# Editing an antibody against a DUF2188 domain-containing protein

An arginine in a loop of the target, a DUF2188 domain-containing protein, touches both chains of the starting antibody Fv. Every structure and binding outcome here comes from computation, with nothing measured in a laboratory.

Target: MVKGDVDTYQEDGQWKNRPEGNDRASSTHDSKADAQAQGREMAADRGVEHVIKKQDGTIGEKNTYPRSRDPRDIAG

Starting antibody: VH: QVQLQQPGAELVMPGASVKLSCKASGYRFTAYNMHWVKQRPGEGLEWIGEINPLTGKTNDNQKFKGKATLTVDKSSSTAYMQLSSLTSEDSAVYYCAREGFFDYGGDALAYWGQGTSVTVSS VL: DIQMTQSPSSLSASLGGKVTITCKASQDIKNYLAWYQHKPGKGPRLLIHYTSNLQPGIPSRFSGSGSGRDYSFSISNLEPVDIATYYCLQYNKGFTFGAGTKLELK

Backbone model:
């Protein structure tokens, strides 16, 4: 398992983003679309994969973010 | 590295409005919510609200409804808070703060600006 | 709204000693509790998140514990740099700071 992947998932009627390997959500949203969109931004910021889970916790979608076309590579 | 840059001070007149800025750098601006926190002289910290810079949606402390309005400018990676109808009760230091991520604070407010001191004087 | 009751409001302790600060929530906050150090002229500094997770670079003499509604924060082997005001923050539902604890050295 790659630590730091961003999961978008639903819990207690709220859509949330959480780093893999952590029980703690980093944001909550009223809608899947908003959670998924910001989760993608988080994954891109960190250079990690973005995993969108179904309501039952199984993987529904997985997106690998390539290193961006940012003019400067982020070292380290 | 994550930096949140705020002007040091604002002197404003009662009844006026002021727009406080928080310029972010060192990360993807739209990936994390920006928060605003108030501290009056000699008092504790008080959460004002947060904004999702990707969508513009806010979650505000009801106490500040009608007083504080949160916005962002994605192109300049800058968050704003406008304070309206200023009174002496609004004299305070105002901080912007960003949520953390994985082992760096989670949803806790992990990165802080140095604060803008707002003085409302006659 | 979740209310946070932080105790004590101030305390005085000796160098090398230990202090404990508590925060009590008005309802279960599921360990979503952070501790901050705040010195004049600077932004607050996150010390501990999710009850007990130390931020990188924070000395192990800082610790946190608790669950449910009741949370504690301790500083052992007190040093002069620890003079500050300390705040808890609940972030389970909305964001609510405790009233703060001013720490002084004798």
């Amino acid at each position: 398992m790659v630590k730091g992947d961003v999961d978008t998932y639903q819990e207690d009627g709220q859509w949330k983003n959480r780093p893999e390997g952590n029980d703690r959500a980093s944001s909550t949203h009223d809608s899947k679309a908003d959670a998924q969109a910001q989760g993608r931004e988080m994954a891109a910021d960190r250079g990690v994969e973005h995993v969108i889970k179904k309501q039952d916790g199984t993987i529904g979608e997985k997106n690998t973010y390539p290193r961006s076309r940012d003019p400067r590579d982020i070292a380290g | 590295q994550v930096q949140l840059q705020q002007p040091g001070a604002e002197l404003v007149m009662p009844g006026a409005s002021v727009k406080l800025s928080c310029k972010a750098s060192g990360y993807r601006f739209t990936a994390y919510n920006m928060h605003w926190v108030k501290q009056r002289p000699g008092e504790g910290l008080e959460w004002i609200g947060e904004i999702n810079p990707l969508t513009g949606k806010t979650n505000d402390n009801q106490k500040f409804k009608g007083k504080a309005t949160l916005t962002v400018d994605k192109s300049s990676s800058t968050a704003y808070m406008q304070l309206s109808s200023l009174t002496s009760e609004d004299s305070a230091v105002y901080y912007c703060a960003r949520e953390g991520f994985f082992d760096y604070g989670g949803d806790a407010l992990a990165y802080w600006g140095q604060g803008t001191s707002v003085t409302v004087s006659s | 709204d979740i209310q946070m009751t932080q105790s004590p409001s101030s305390l005085s302790a000796s160098l090398g000693g230990k202090v404990t600060i508590t925060c009590k929530a008005s309802q279960d906050i599921k360990n979503y509790l952070a501790w901050y150090q705040h010195k004049p002229g600077k932004g607050p500094r996150l010390l501990i998140h999710y009850t007990s997770n130390l931020q990188p670079g924070i000395p192990s003499r800082f610790s946190g514990s608790g669950s449910g509604r009741d949370y504690s924060f301790s500083i052992s082997n007190l040093e002069p740099v620890d003079i500050a005001t300390y705040y808890c923050l609940q972030y389970n539902k909305g964001f609510t700071f405790g009233a703060g604890t001013k720490l002084e050295l004798k």

That arginine is target Arg24. The heavy chain also meets a target helix carrying Gln38, Glu41 and Asp45. Numbering runs sequentially along each chain. Each mutant is built on and compared with the reference, the best design so far.

## Heavy-chain Thr55→Ile + Phe101→Tyr

Thr55 in CDR-H2 grazes target Asp34, while Phe101 in CDR-H3 packs against target Val6, Pro19, Met42 and Arg46. The mutant ranks higher and becomes the reference.

Tyr101 keeps Pro19 and Arg46 and hydrogen-bonds to the backbone of target Gly4, whereas Ile55 makes no lasting contact. The added hydroxyl plausibly helps, though the edits are not tested separately.

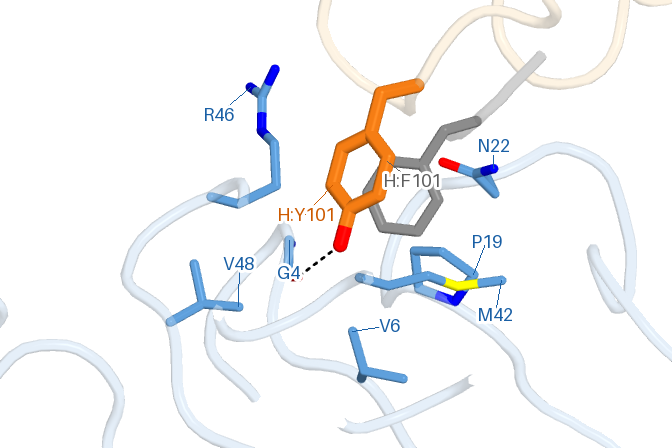
Heavy-chain Phe101→Tyr near target Gly4, Pro19 and Arg46, with the old side chain gray, the new one orange and target residues blue. Only one of the repeated predictions is pictured each time, with dashes for its possible hydrogen bonds; the text goes by what most predictions agree on, which may be fewer bonds.

## Heavy-chain Thr30→Phe

Thr30 in CDR-H1 hydrogen-bonds to target Glu41 and, through its backbone, to target Gln38. The predicted effect is neutral, so the reference stays.

Phe30 keeps the backbone bond and packs on Glu41 without hydrogen-bonding to it. That side-chain bond appears dispensable.

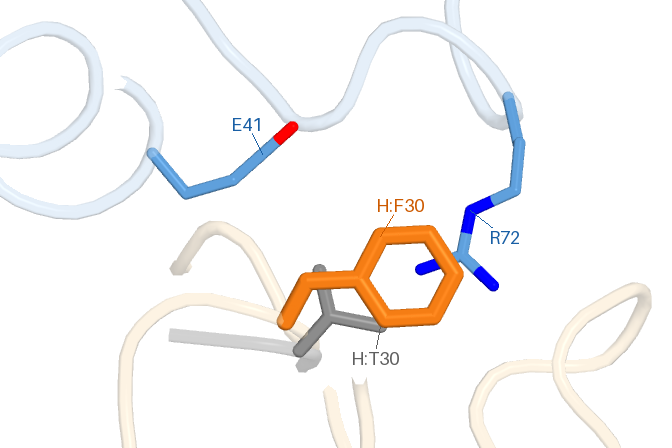
Heavy-chain Thr30→Phe with target Glu41 and Arg72.

## Heavy-chain Tyr27→Ile + Gly100→Glu + light-chain Tyr32→Trp

Heavy-chain Tyr27 and Gly100 only brush target Asp45 and Asn22, respectively. Light-chain Tyr32 lies against target Asp23 and Arg24. By the model, this mutant is far less likely to bind, and it is dropped.

No reliable pose emerges. A larger ring might crowd the target loop, or losing glycine might strain CDR-H3, but the cause is unresolved.

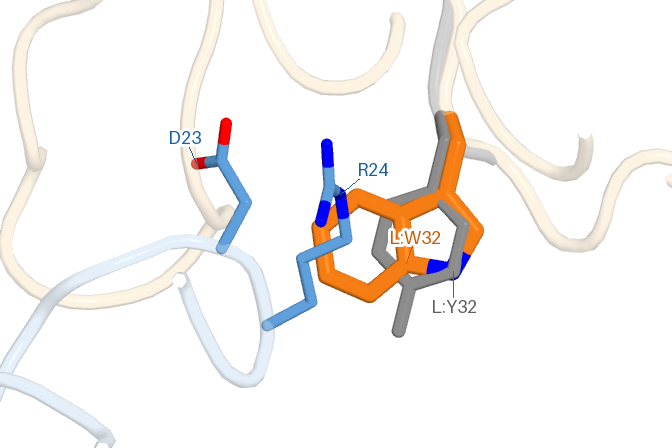
Light-chain Tyr32→Trp laid onto the earlier pose, beside target Asp23 and Arg24.

## Heavy-chain Asp103→Gln + light-chain Tyr32→Gln

Asp103 in CDR-H3 forms a salt bridge with target Arg46, and light-chain Tyr32 rests on target Asp23 and Arg24. The pair is computed to be strongly unfavorable and is discarded.

The model cannot place this antibody with confidence. Glutamine supplies neither the charge nor the flat ring, and either loss could matter.

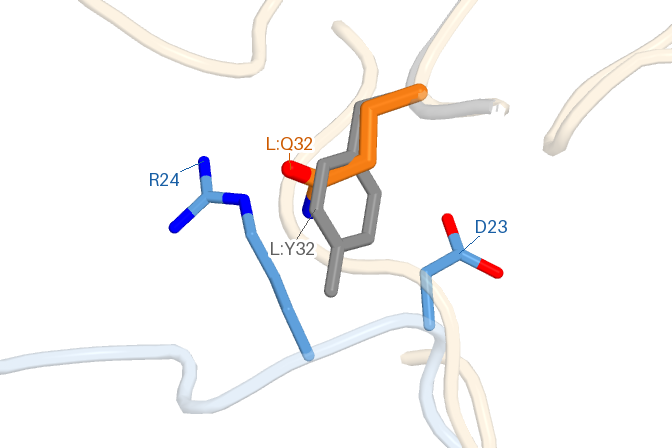
Light-chain Tyr32→Gln overlaid on the earlier pose, with target Asp23 and Arg24.

## Heavy-chain Tyr101→Gly + light-chain Tyr91→Asp

Heavy-chain Tyr101 touches target Gly4, Pro19 and Arg46. Tyr91 in CDR-L3 hydrogen-bonds to target Asp23 and, through its backbone, to Arg24. A weaker binder is expected, and the reference holds.

The pose shifts, with Gly101 making only glancing contacts and Asp91 forming a salt bridge to Arg24. The new charge pair apparently cannot repay the loss of two rings.

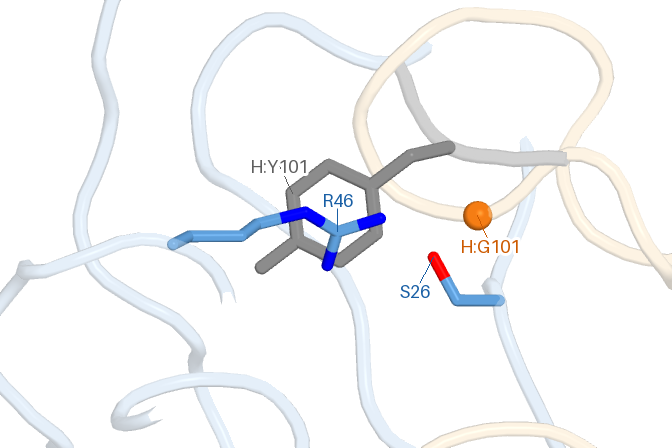
Heavy-chain Tyr101→Gly with target Ser26 and Arg46, the old binder laid onto the new pose.

## Heavy-chain Asp107→His + light-chain Tyr32→Glu

Asp107 in CDR-H3 hydrogen-bonds to target Asn22, Ser26 and the backbone of Asp23 and Arg24, although it sits near Asp23's like charge. Light-chain Tyr32 covers those last two residues. This mutant ranks lower and is set aside.

In a shifted pose, Glu32 pairs with Arg24, and His107 trades the old hydrogen bonds for one to the target Ala25 backbone. Heavy-chain Tyr101 also loses target Gly4. These losses may outweigh the salt bridge.

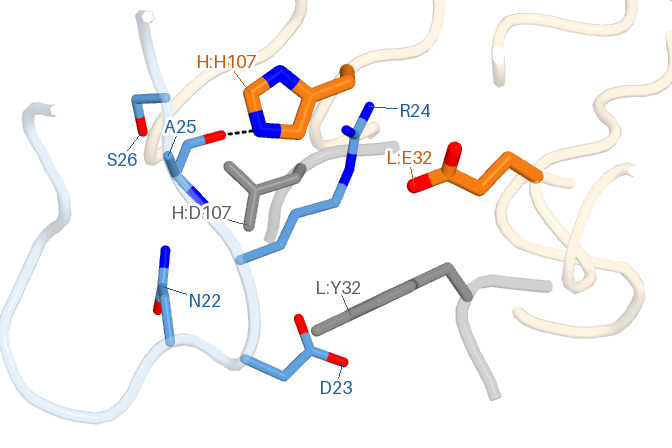
Heavy-chain Asp107→His + light-chain Tyr32→Glu along target Asn22 to Ser26.

## Heavy-chain Gly100→Pro + light-chain Tyr91→Trp

Heavy-chain Gly100 skims target Asn22, while light-chain Tyr91 bonds to target Asp23 and Arg24. The predicted effect is negative, so neither edit is kept.

The antibody shifts, and Trp91 packs on Arg24 without the old hydrogen bonds. Pro100 has no stable contact, and heavy-chain Tyr101 leaves target Gly4. A stiffened CDR-H3 or the missing hydroxyl could be responsible.

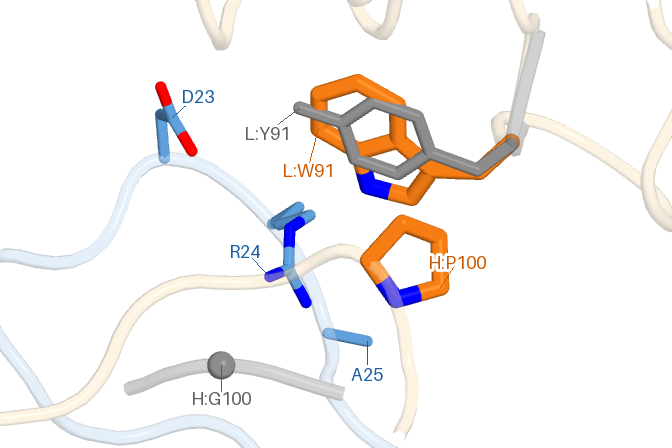
Light-chain Tyr91→Trp + heavy-chain Gly100→Pro near target Asp23, Arg24 and Ala25, the old binder laid onto the new pose.

## Heavy-chain Leu54→Asn

Leu54 in CDR-H2 nestles against target Ala37, Gln38 and Glu41. The mutant is expected to be a much weaker binder and is rejected.

No dependable pose is found. Even polar residues on a helix expose nonpolar carbon atoms, and leucine probably covers these better than the similarly sized but polar asparagine.

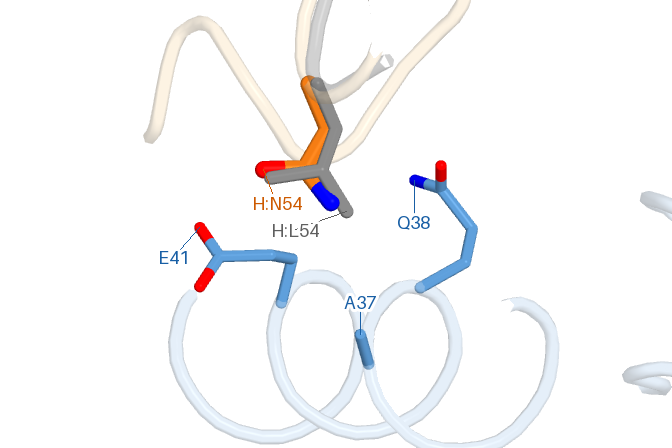
Heavy-chain Leu54→Asn laid onto the earlier pose, facing target Ala37, Gln38 and Glu41.

## Heavy-chain Phe102→Tyr

Phe102 in CDR-H3 packs on target Lys3, Gly4, Gly21 and Asn22, with a backbone hydrogen bond to Asn22. This edit is computed to be favorable and joins the reference.

Tyr102 makes the same contacts, so they do not explain the gain. A hydroxyl may simply suit these polar surroundings.

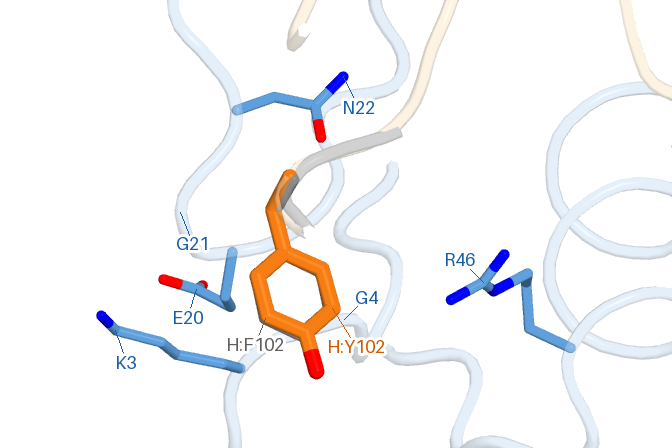
Heavy-chain Phe102→Tyr among target Lys3, Gly4, Gly21 and Asn22.

## Heavy-chain Tyr32→Ile + light-chain Phe95→Tyr

Heavy-chain Tyr32 in CDR-H1 packs against target Asp45 and hydrogen-bonds to it. Phe95 in CDR-L3 hardly reaches target Arg24. The mutant ranks far lower, leaving the reference unchanged.

Tyr95 gains a hydrogen bond to Arg24, but Ile32 loses Asp45, and heavy-chain Ala31 loses target Met42. The loosened hold on the helix is the likelier cause, although neither edit is isolated.

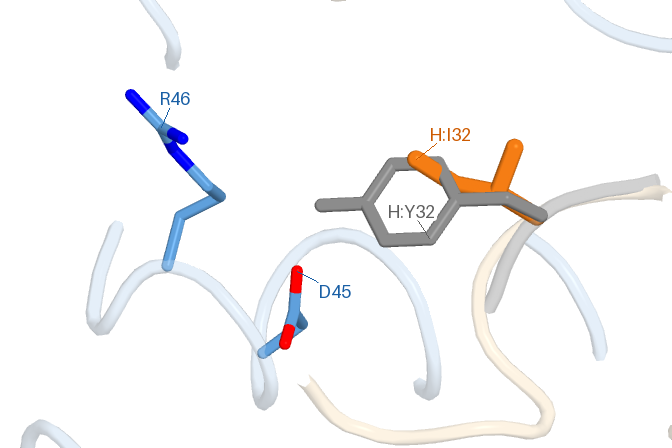
Heavy-chain Tyr32→Ile beside target Asp45 and Arg46.

## Heavy-chain Asp107→Asn

Asp107 hydrogen-bonds along the target's Asn22 to Ser26 stretch, close to negatively charged Asp23. The mutant is more likely to bind, by the model, and takes over as the reference.

Asn107 keeps most of those bonds and adds the target Ala25 backbone. The amide probably relieves repulsion while preserving aspartate's shape, and it can also donate hydrogen bonds. Histidine removes the charge too, but its bulkier ring may fit less well.

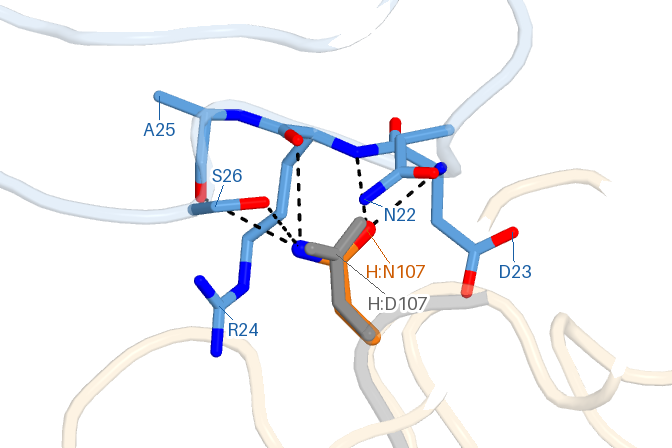
Heavy-chain Asp107→Asn with target Asn22, Asp23, Arg24, Ala25 and Ser26.

## Heavy-chain Asn52→Tyr + Gly105→Tyr + light-chain Tyr50→Asn

Asn52 in CDR-H2 hydrogen-bonds to target Gln38. Heavy-chain Gly105 brushes target Asp23, and Tyr50 in CDR-L2 packs against it. Together the edits are computed to be unfavorable and are not retained.

Tyr52 instead reaches target Ser27, Thr28 and His29, and heavy-chain Ala31 also loses its bond to Gln38. Tyr105 finds no steady partner, while Asn50 still touches Asp23. Giving up bonds to Gln38 may account for the decline.

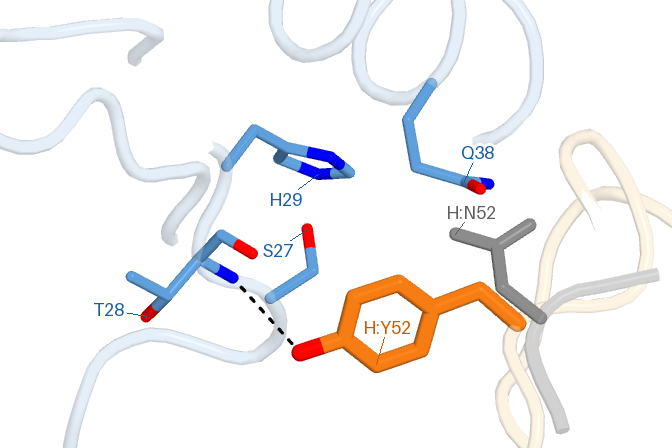
Heavy-chain Asn52→Tyr with target Ser27, Thr28, His29 and Gln38.

## Light-chain Gln55→Ala

Gln55 in CDR-L2 makes no lasting contact with the target. The mutant ranks about level with the reference, which stays.

Ala55 is equally out of contact, consistent with a position that contributes little to the interface.

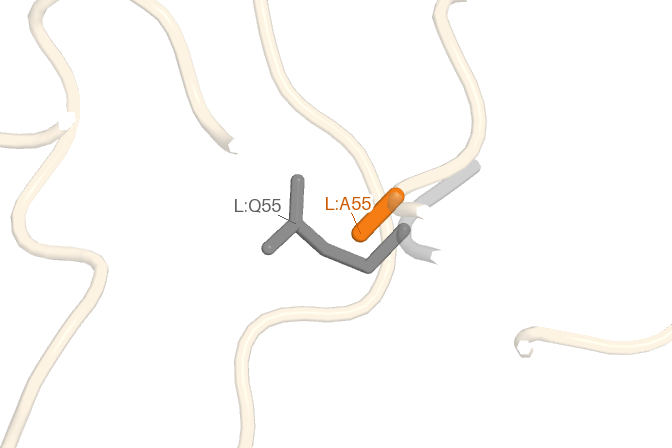
Light-chain Gln55→Ala, with no target residue near enough to draw.

## Heavy-chain Tyr101→Val

Tyr101 spans target Gly4, Pro19 and Arg46, bonding to the Gly4 backbone. Here the predicted effect is strongly negative, and tyrosine stays.

Val101 retains only Pro19. Heavy-chain Tyr102 takes over the Gly4 bond but loses packing on target Asn22, and heavy-chain Asp103 loses its salt bridge to Arg46. As the glycine mutant hints, a large ring at 101 seems to organize this patch.

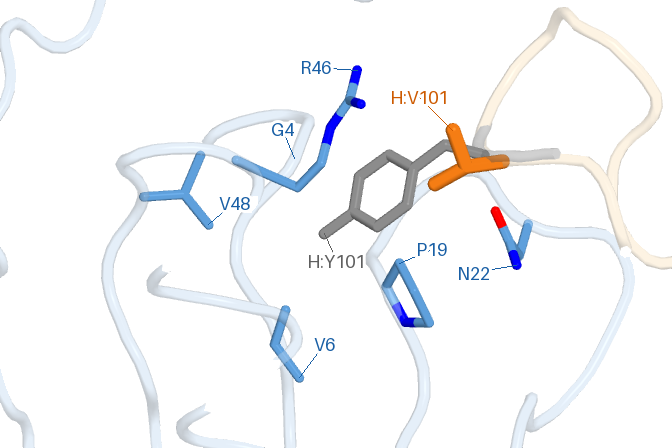
Heavy-chain Tyr101→Val near target Gly4, Val6, Pro19 and Arg46.

## Light-chain His49→Lys

His49, a framework residue, hydrogen-bonds to target Asp23. By the model, the mutant is much less likely to bind, so the edit is dropped.

The prediction yields no trustworthy pose. Lysine complements aspartate in charge, but its long, flexible side chain may not reproduce histidine's fit among the residues surrounding Asp23.

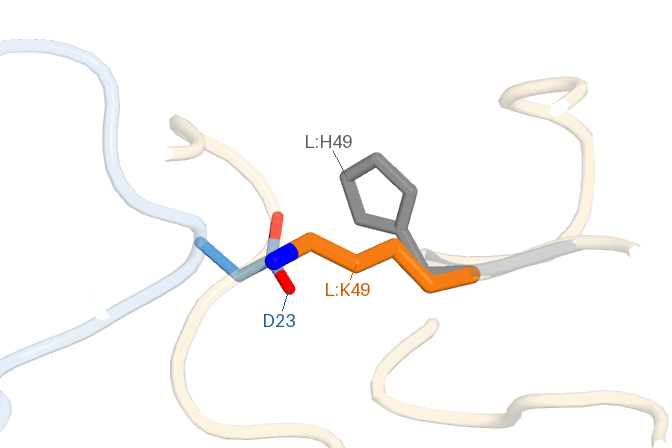
Light-chain His49→Lys overlaid on the earlier pose, beside target Asp23.

## Heavy-chain Glu99→Met + Gly106→Ser + Leu109→Phe

In CDR-H3, Glu99 grazes target Ser26, Gly106 skims target Asn22 and Asp23, and Leu109 has no steady contact. This mutant is expected to be a stronger binder and becomes the reference.

Ser106 packs on Asp23 and hydrogen-bonds to both its side chain and backbone. Met99 and Phe109 add no contacts. Elsewhere, heavy-chain Asn33 bonds to target Gln38 as heavy-chain Ala31 lets go of it, and light-chain Asn92 bonds to target Arg24. Serine offers the clearest explanation, but the other edits could help shape the loop.

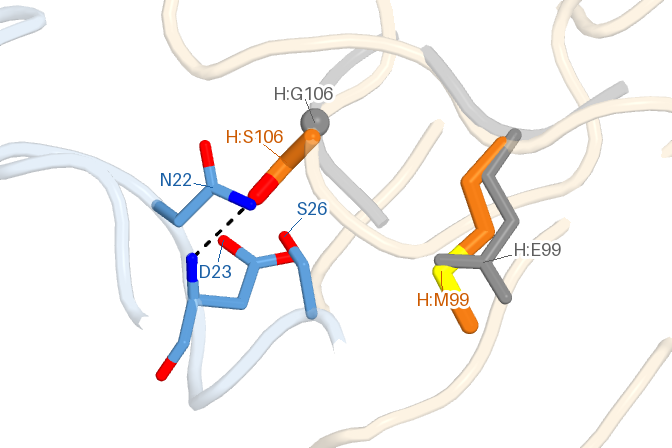
Heavy-chain Gly106→Ser + Glu99→Met near target Asn22, Asp23 and Ser26.

## The resulting design

The best design overall carries heavy-chain Thr55→Ile + Glu99→Met + Phe101→Tyr + Phe102→Tyr + Gly106→Ser + Asp107→Asn + Leu109→Phe, with the light chain unchanged. It ranks far above the start, and its interface is predicted with confidence.

Final antibody: VH: QVQLQQPGAELVMPGASVKLSCKASGYRFTAYNMHWVKQRPGEGLEWIGEINPLIGKTNDNQKFKGKATLTVDKSSSTAYMQLSSLTSEDSAVYYCARMGYYDYGSNAFAYWGQGTSVTVSS VL: DIQMTQSPSSLSASLGGKVTITCKASQDIKNYLAWYQHKPGKGPRLLIHYTSNLQPGIPSRFSGSGSGRDYSFSISNLEPVDIATYYCLQYNKGFTFGAGTKLELK

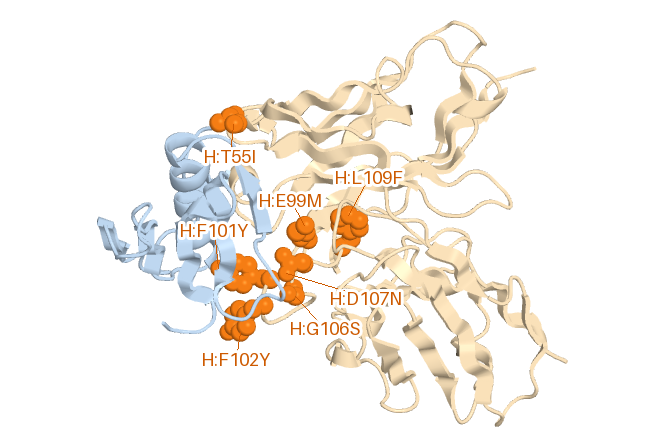
The final complex, with the target pale blue, the binder pale orange and side chains that differ from the start as orange spheres.

## What this target wants from a binder

On the target helix, the predictions favor nonpolar leucine at heavy-chain 54. They also appear to favor heavy-chain Tyr32 against target Asp45 and Asn52 against target Gln38, though these two are changed only alongside other positions.

Around target Gly4, Pro19 and Arg46, they favor large rings with hydroxyls at heavy-chain 101 and 102, with Asp103 retained as a partner for Arg46.

At target Asp23 and Arg24, they favor compact, neutral hydrogen-bonding side chains: heavy-chain Asn107 and probably Ser106, surrounded by light-chain His49 and tyrosines 32, 50 and 91.

The predictions argue against shrinking heavy-chain 101, making heavy-chain 54 polar or placing an acid at heavy-chain 107, beside target Asp23. They also discourage choosing by charge alone: every mutant that offers Asp23 or Arg24 an opposite charge in place of a light-chain ring ranks lower.